# Mutating a nanobody against ribonuclease VapC

The target is ribonuclease VapC: MSVAYVDANVFVYAFLKTKRALQPHEVKIKDAAKKIVTRINEGEKVVTSVVHFSEICNILDDYLPIEEALLIERGLLFRENILICDVSKDDYLKAVSVAEDQSVGINDALAYVLMKKRAIQKVYSFDKDFDAFADIRRTIE

The starting nanobody, numbered sequentially rather than by an antibody scheme: QVQLVESGGGLVQPGRSLRLSCAASGYTDSLNYMAWYRQAPGKQRELVASIIEDVWTNYADSVKGRFTISRDNGKNTVYLQMNSLKPEDTAVYYCNVDGGSYWGQGTQVTVSS

In silico complex, binder last:
Amino acid sequence: MSVAYVDANVFVYAFLKTKRALQPHEVKIKDAAKKIVTRINEGEKVVTSVVHFSEICNILDDYLPIEEALLIERGLLFRENILICDVSKDDYLKAVSVAEDQSVGINDALAYVLMKKRAIQKVYSFDKDFDAFADIRRTIE
Amino acid sequence: QVQLVESGGGLVQPGRSLRLSCAASGYTDSLNYMAWYRQAPGKQRELVASIIEDVWTNYADSVKGRFTISRDNGKNTVYLQMNSLKPEDTAVYYCNVDGGSYWGQGTQVTVSS
């Protein structure tokens, strides 16, 4: 079974609750994110980075009570089946070149650089910018 | 006005099981985070288990494999299934929601011969 890279928005959509009723499209997104997170909670091995972890933290800290956000963040850090990769300036130097070539954001390009480094072909993400990369597959399943 | 009502505690022999439940009322929306804490005499209150959105669970190392947290989907009721109980599990058990500072009276669990 191949390992997937997981984008920050999967965790964000799974964990955040809105105060308003969700539209049917938004319900589908949240349900898909919750299915992925359920598999990770049950032990599916995934990879992300300290950069994407920082993005999760920034969003959770803004939208949840701090005690709740910290519990989620601690849980992500201590899960043995989640590899959170370090990121170097050299990784970003490669990412900026990729971002320019594909006209995507630098942190999406960073995810791609890290995926190539680890021979990962699958990314869990709701961000369609990953479709710019012909040699990886974006999925919400 | 938030109310937290814990139930299901009791006196049991080592190796037996108990199931705790907690109903949270006074909220207008479904709660995102629900958790069980416990406090033994002379000790600080500690997290036992937490659940986020009915999909994401965390456990204290001392209870992993023995305790299971669950909730009804979309409801503000949380459960703690406690199997293979040990004397060191003796404590008052409290539920907590959304990281709030409001605590109910708790439910006593006593594990003794």

All structures and binding effects described here are computed, not measured.

## CDR2 and its neighbouring loops

Predicted binding after T57H+D98N+G99L is weaker than that of the starting design, which remains the baseline. Binder T57 hydrogen-bonds to target N41 through its side chain, and to N41 and R79 through its backbone. Binder D98 sits near the like-charged target E68, while G99 only grazes target E67. The variant cannot be placed reliably on the target, so the cause is unresolved.

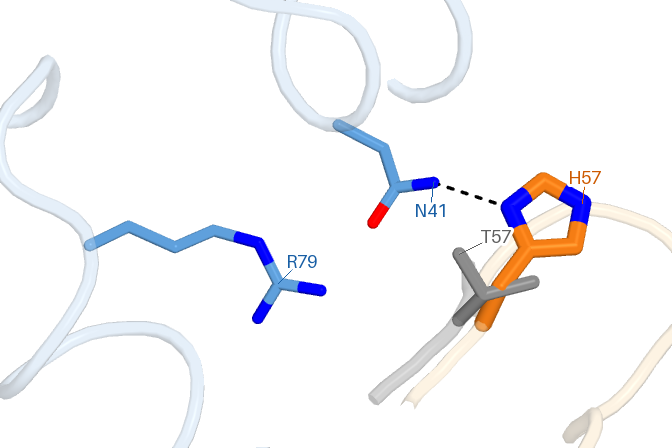
T57H beside target N41 and R79, with the old side chain gray, the new one orange and target residues blue. Throughout, dashed lines are the polar contacts of just the one model drawn; the description keeps to bonds found in a majority of the models.

In this binder, N32Y+V55I+N58E boosts predicted binding. Y32 keeps the hydrogen bond to the backbone of target F15 and trades one to E68 for packing against K17, L64 and E68. I55 adds target A14 and F15 to valine's contacts, and E58 turns a hydrogen bond with target R79 into a salt bridge. Extra buried surface and charge pairing plausibly outweigh the contacts lost by binder S30 and Y33, though no single mutation can be credited. All three enter the baseline.

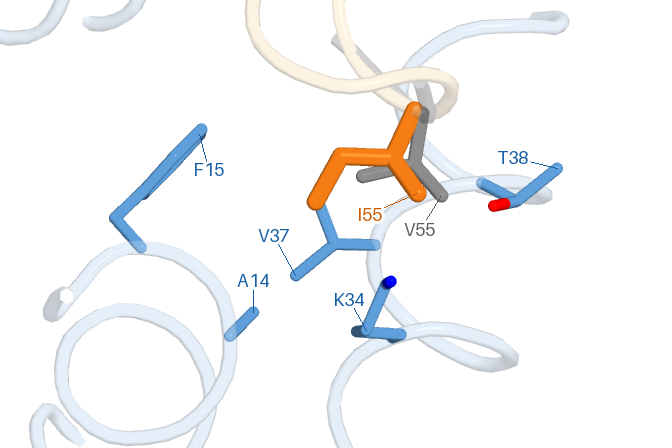
V55I among target A14, F15, K34, V37 and T38.

With W56Y in place, the target is predicted to be engaged far worse than by the baseline. Binder W56 lies against target F15, V37, N41, L76 and R79, whereas the tyrosine variant finds no dependable binding position. The smaller, more polar ring probably cannot fill this largely hydrophobic site.

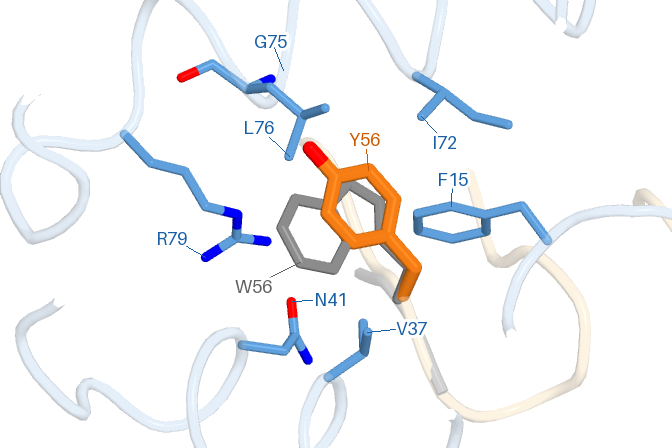
W56Y with target F15, V37, N41, L76 and R79 among its neighbours.

In the I52V+D54L+I55L variant, modelled recognition of the target is far poorer. In the baseline, I52 rests on target F15 and I72, D54 pairs with target K34, and I55 fits against A14, F15 and K34. No trustworthy complex emerges, but reshaping both hydrophobic side chains while removing a charge may disturb the fit of CDR2.

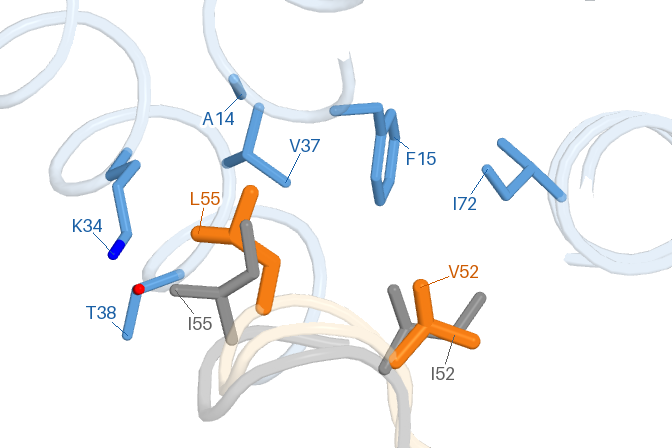
I55L and I52V, overlaid on the earlier design's pose, near target A14, F15, K34 and I72.

## CDR3 and the helix around target L71

Computed binding after G99V is better than that of the baseline. Glycine makes no lasting contact here, while valine reaches target E67 and L71. A small hydrophobic side chain likely helps by covering unused helix surface. V99 is carried forward.

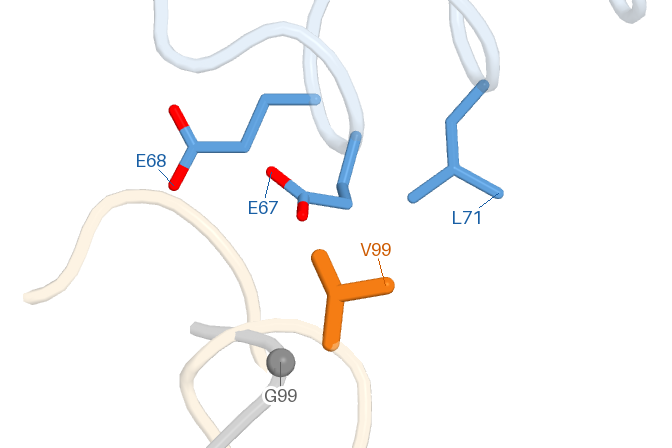
G99V beside target E67, E68 and L71.

## The surface around target F15 and K34

Set against the baseline, Y33N+D54G+I55Y is predicted to bind more weakly. Binder Y33 leans on target L71, but N33 only skims E68 and L71. G54 gives up the salt bridge to target K34. Y55 gains a hydrogen bond to the backbone of target A14 and contact with V37, yet loses packing on A14 and F15. Binder Y32 also leaves target L64. The gains apparently fail to repay the lost contacts.

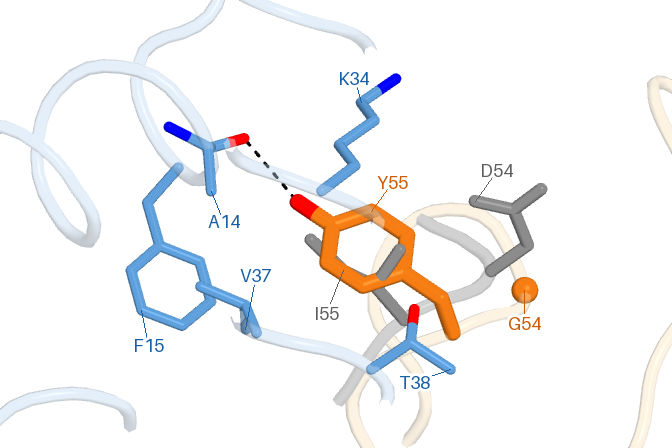
I55Y and D54G near target A14, F15, K34 and V37.

Binding after Y32M+Y33S+I55P is expected to be far weaker. The mutations remove the CDR1 rings that cover target F15, K17, L64, E68 and L71. Proline also constrains the backbone where binder I55 hydrogen-bonds to target N41. Either could be costly, but there is no reliable bound structure to inspect.

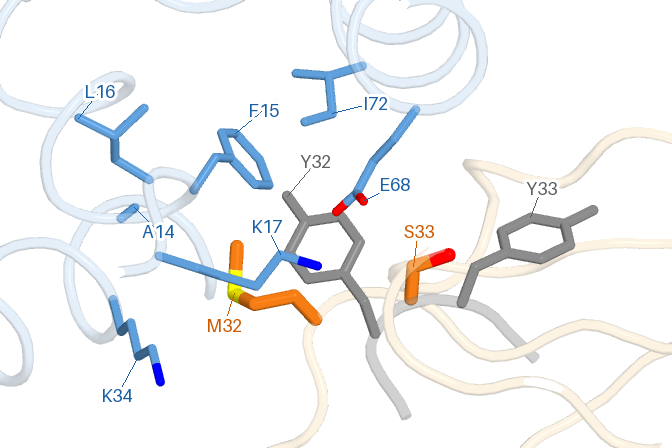
Y32M and Y33S near target F15, K17, E68 and I72.

Y32W+I52L+E53D reduces predicted binding. W32 loses the hydrogen bond to target F15 and the contact with L64, and L52 keeps target I72 but leaves F15. D53 preserves the salt bridge to target K34. Nearby, binder W56 gains target I40, but I55 loses its backbone bond to target N41. Even conservative substitutions seem able to spoil the fit.

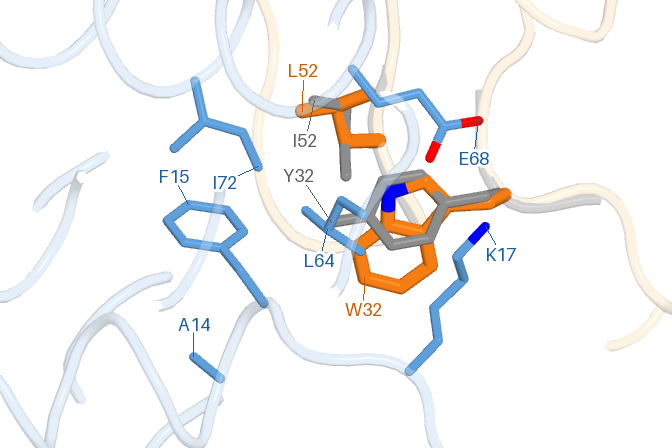
Y32W and I52L among target F15, K17, L64, E68 and I72.

With D54G alone, the target is engaged about as well as by the baseline in the prediction. The salt bridge to target K34 disappears, and binder I55 leaves target A14. However, binder E53 gains a salt bridge to target K30 and lies along K34, which may compensate. The baseline keeps D54.

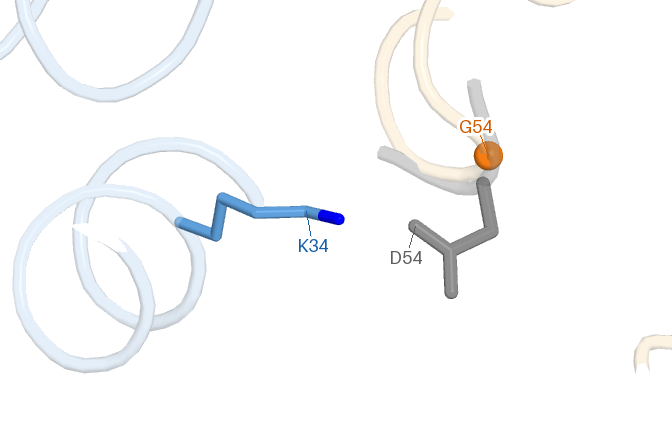
D54G beside target K34.

In the Y32K variant, computed recognition is far poorer. Lysine retains the hydrogen bond to the backbone of target F15 and contact with E68, but loses the ring's packing against F15, K17 and L64. This single mutation suggests that the hydrogen bond is not enough without tyrosine's broad, flat surface. A positive charge near target K17 may add to the cost.

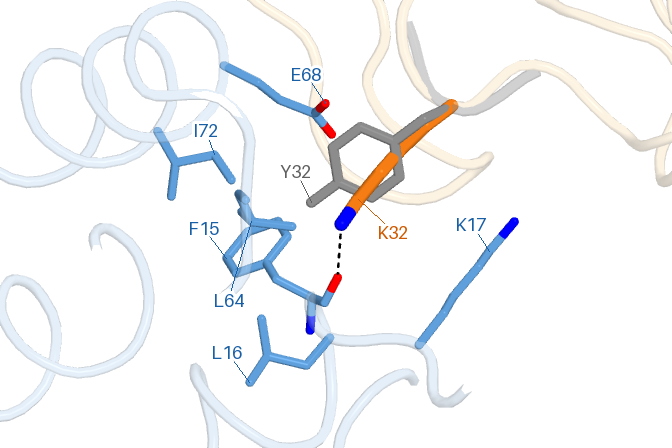
Y32K among target F15, K17, L64 and E68.

## CDR2, from target K34 to R79

Modelled binding after Y33F+W56Q+T57L is far worse than that of the baseline, with no well-defined complex. F33 retains a ring where tyrosine meets target L71, but Q56 removes the large indole and L57 the hydroxyl that bonds to target N41. Given the W56Y result, losing tryptophan is the leading suspect, although it is not isolated here.

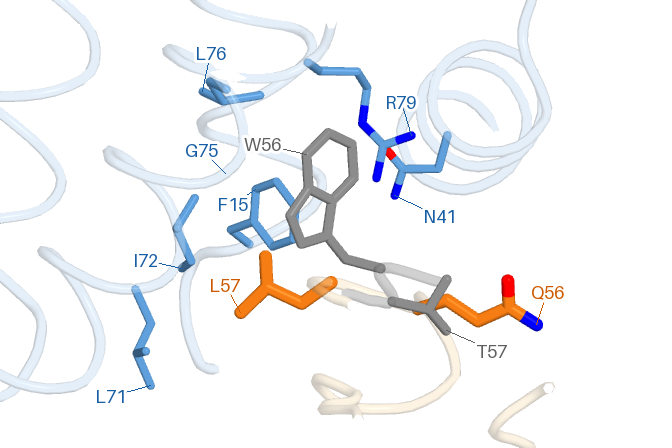
W56Q and T57L near target F15, N41, L76 and R79.

Compared with the baseline, I52K+E53R+D54S is predicted to bind far more weakly. It puts a charge where binder I52 meets the hydrophobic target F15 and I72, and replaces both acids facing target K34, one with a positive residue. Charge burial and repulsion are reasonable explanations, though the variant's placement is too uncertain to confirm them.

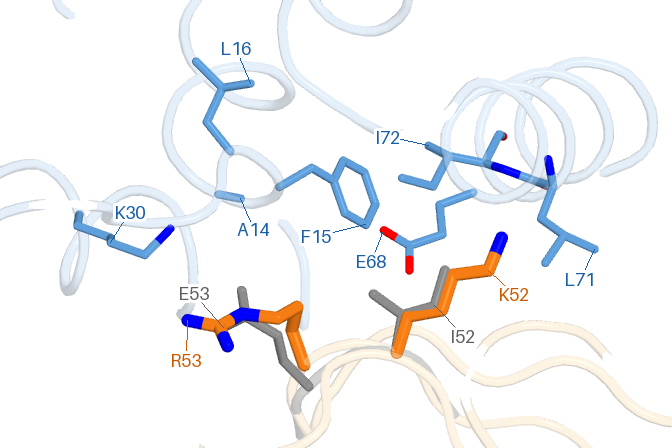
E53R and I52K, overlaid on the earlier design's pose, near target F15, K30, E68 and I72.

Predicted binding after Y33W+I52L+D54H is weaker. W33 still touches target L71, and L52 still touches F15 and I72. H54 loses the salt bridge to target K34, a loss tolerated in D54G. As in the other variant containing I52L, binder W56 gains target I40 while I55 loses its backbone bond to target N41, hinting that leucine shifts the loop.

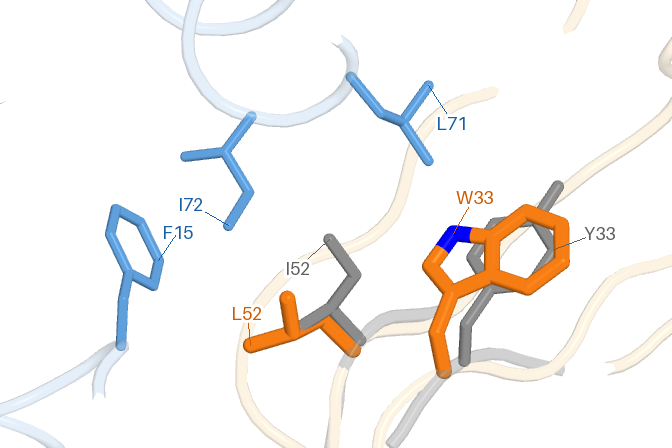
I52L and Y33W beside target F15, L71 and I72.

I55L+T57W+E58V sharply reduces computed binding, and no credible bound arrangement remains. It reshapes the side chain facing target A14, F15 and K34, and removes both the hydroxyl that bonds to target N41 and the acid that pairs with R79. Hydrophobic replacements probably suit those last two polar partners poorly.

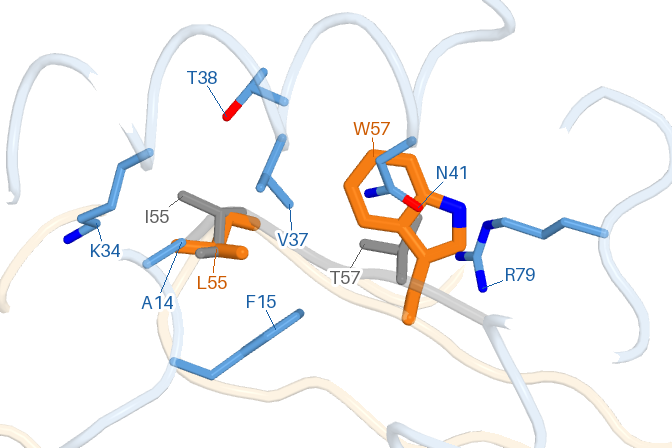
I55L and T57W near target F15, K34, N41 and R79.

With E58W in place, predicted engagement is worse than the baseline's. The salt bridge to target R79 is lost, and W58 finds no stable partner, although binder W56 gains target I72. Charge appears more useful than bulk at position 58.

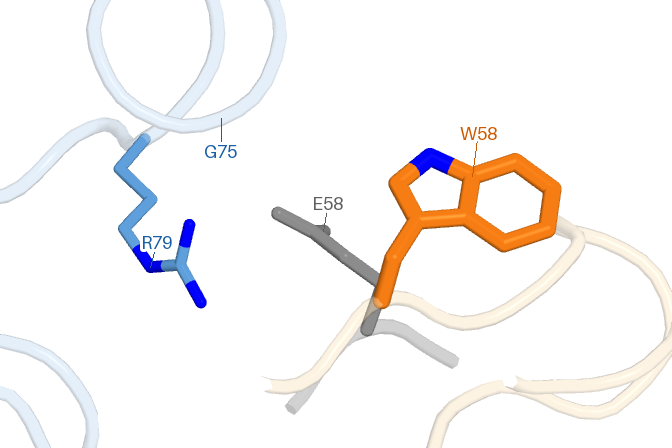
E58W beside target G75 and R79.

## CDR1 and the interface rim

In the L31I+M34A+D54G variant, modelled recognition is better. Binder positions 31 and 34 make no persistent target contact before or after. As with D54G alone, the salt bridge from position 54 goes, and binder E53 pairs with target K30 and lies along K34. Binder framework residue R71 also comes near the like-charged target K34. These contacts do not explain the gain. Since D54G alone is about neutral, the CDR1 mutations may act indirectly through loop shape. All three join the baseline.

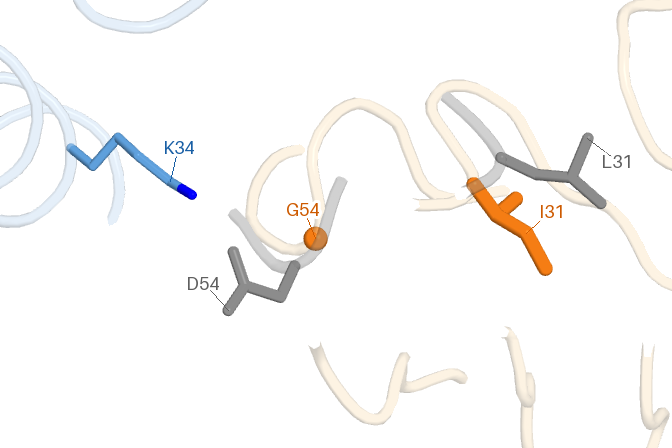
D54G and L31I, shown with target K34.

Expected binding after Y32Q+I55Y+V99I is far worse than that of the baseline. Q32 retains only target K17, losing L64, E68 and the hydrogen bond to F15, and binder E53 loses its hold on target K30 and K34. Meanwhile, Y55 adds target F15 and a hydrogen bond to the A14 backbone, and I99 settles against target E67, E68 and L71, which V99 now only brushes. Losing Y32 is a plausible cause, consistent with Y32K.

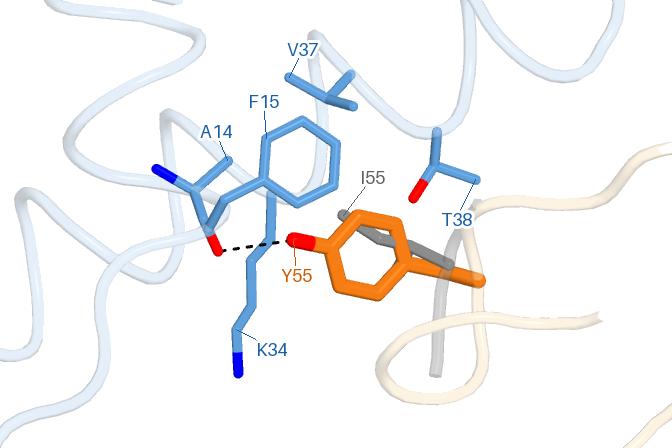
I55Y among target A14, F15, K34, V37 and T38.

## The whole interface

The best design carries L31I+N32Y+M34A+D54G+V55I+N58E+G99V. It is predicted to bind far better than the starting nanobody, and its interface is modelled with confidence.

Its sequence is: QVQLVESGGGLVQPGRSLRLSCAASGYTDSIYYAAWYRQAPGKQRELVASIIEGIWTEYADSVKGRFTISRDNGKNTVYLQMNSLKPEDTAVYYCNVDVGSYWGQGTQVTVSS

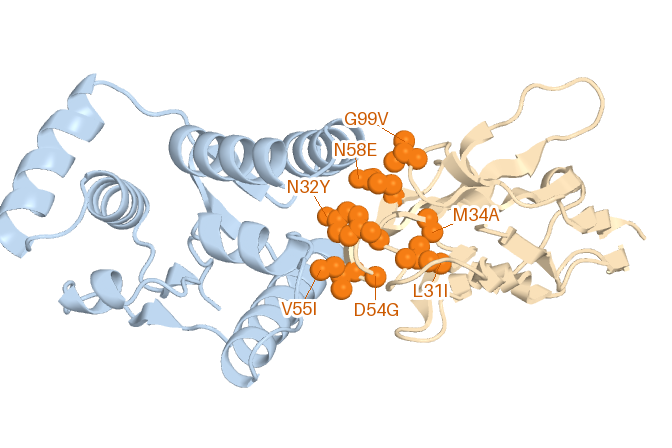
The final complex, with the target pale blue, the binder pale orange and side chains that differ from the start as orange spheres.

The predictions favor a binder that covers the hydrophobic surface around target F15, V37, I72 and L76 with tryptophan at 56 and isoleucines at 52 and 55. They also favor tyrosine at 32, which combines broad packing with a hydrogen bond to the target backbone. Single mutations support W56 and Y32 most strongly, while the evidence for the isoleucines comes only from combinations.

Around this centre, the favored binder offers T57 to target N41, an acid at 58 to target R79, and an acid at 53 to target K30 and K34. Y33 and a small hydrophobic residue at 99 face target L71, and position 54 can do without its charge. The predictions argue against replacing W56 or Y32, putting positive charges at 52 and 53, swapping the isoleucines for leucine, or trading the polar residues at 57 and 58 for hydrophobic bulk.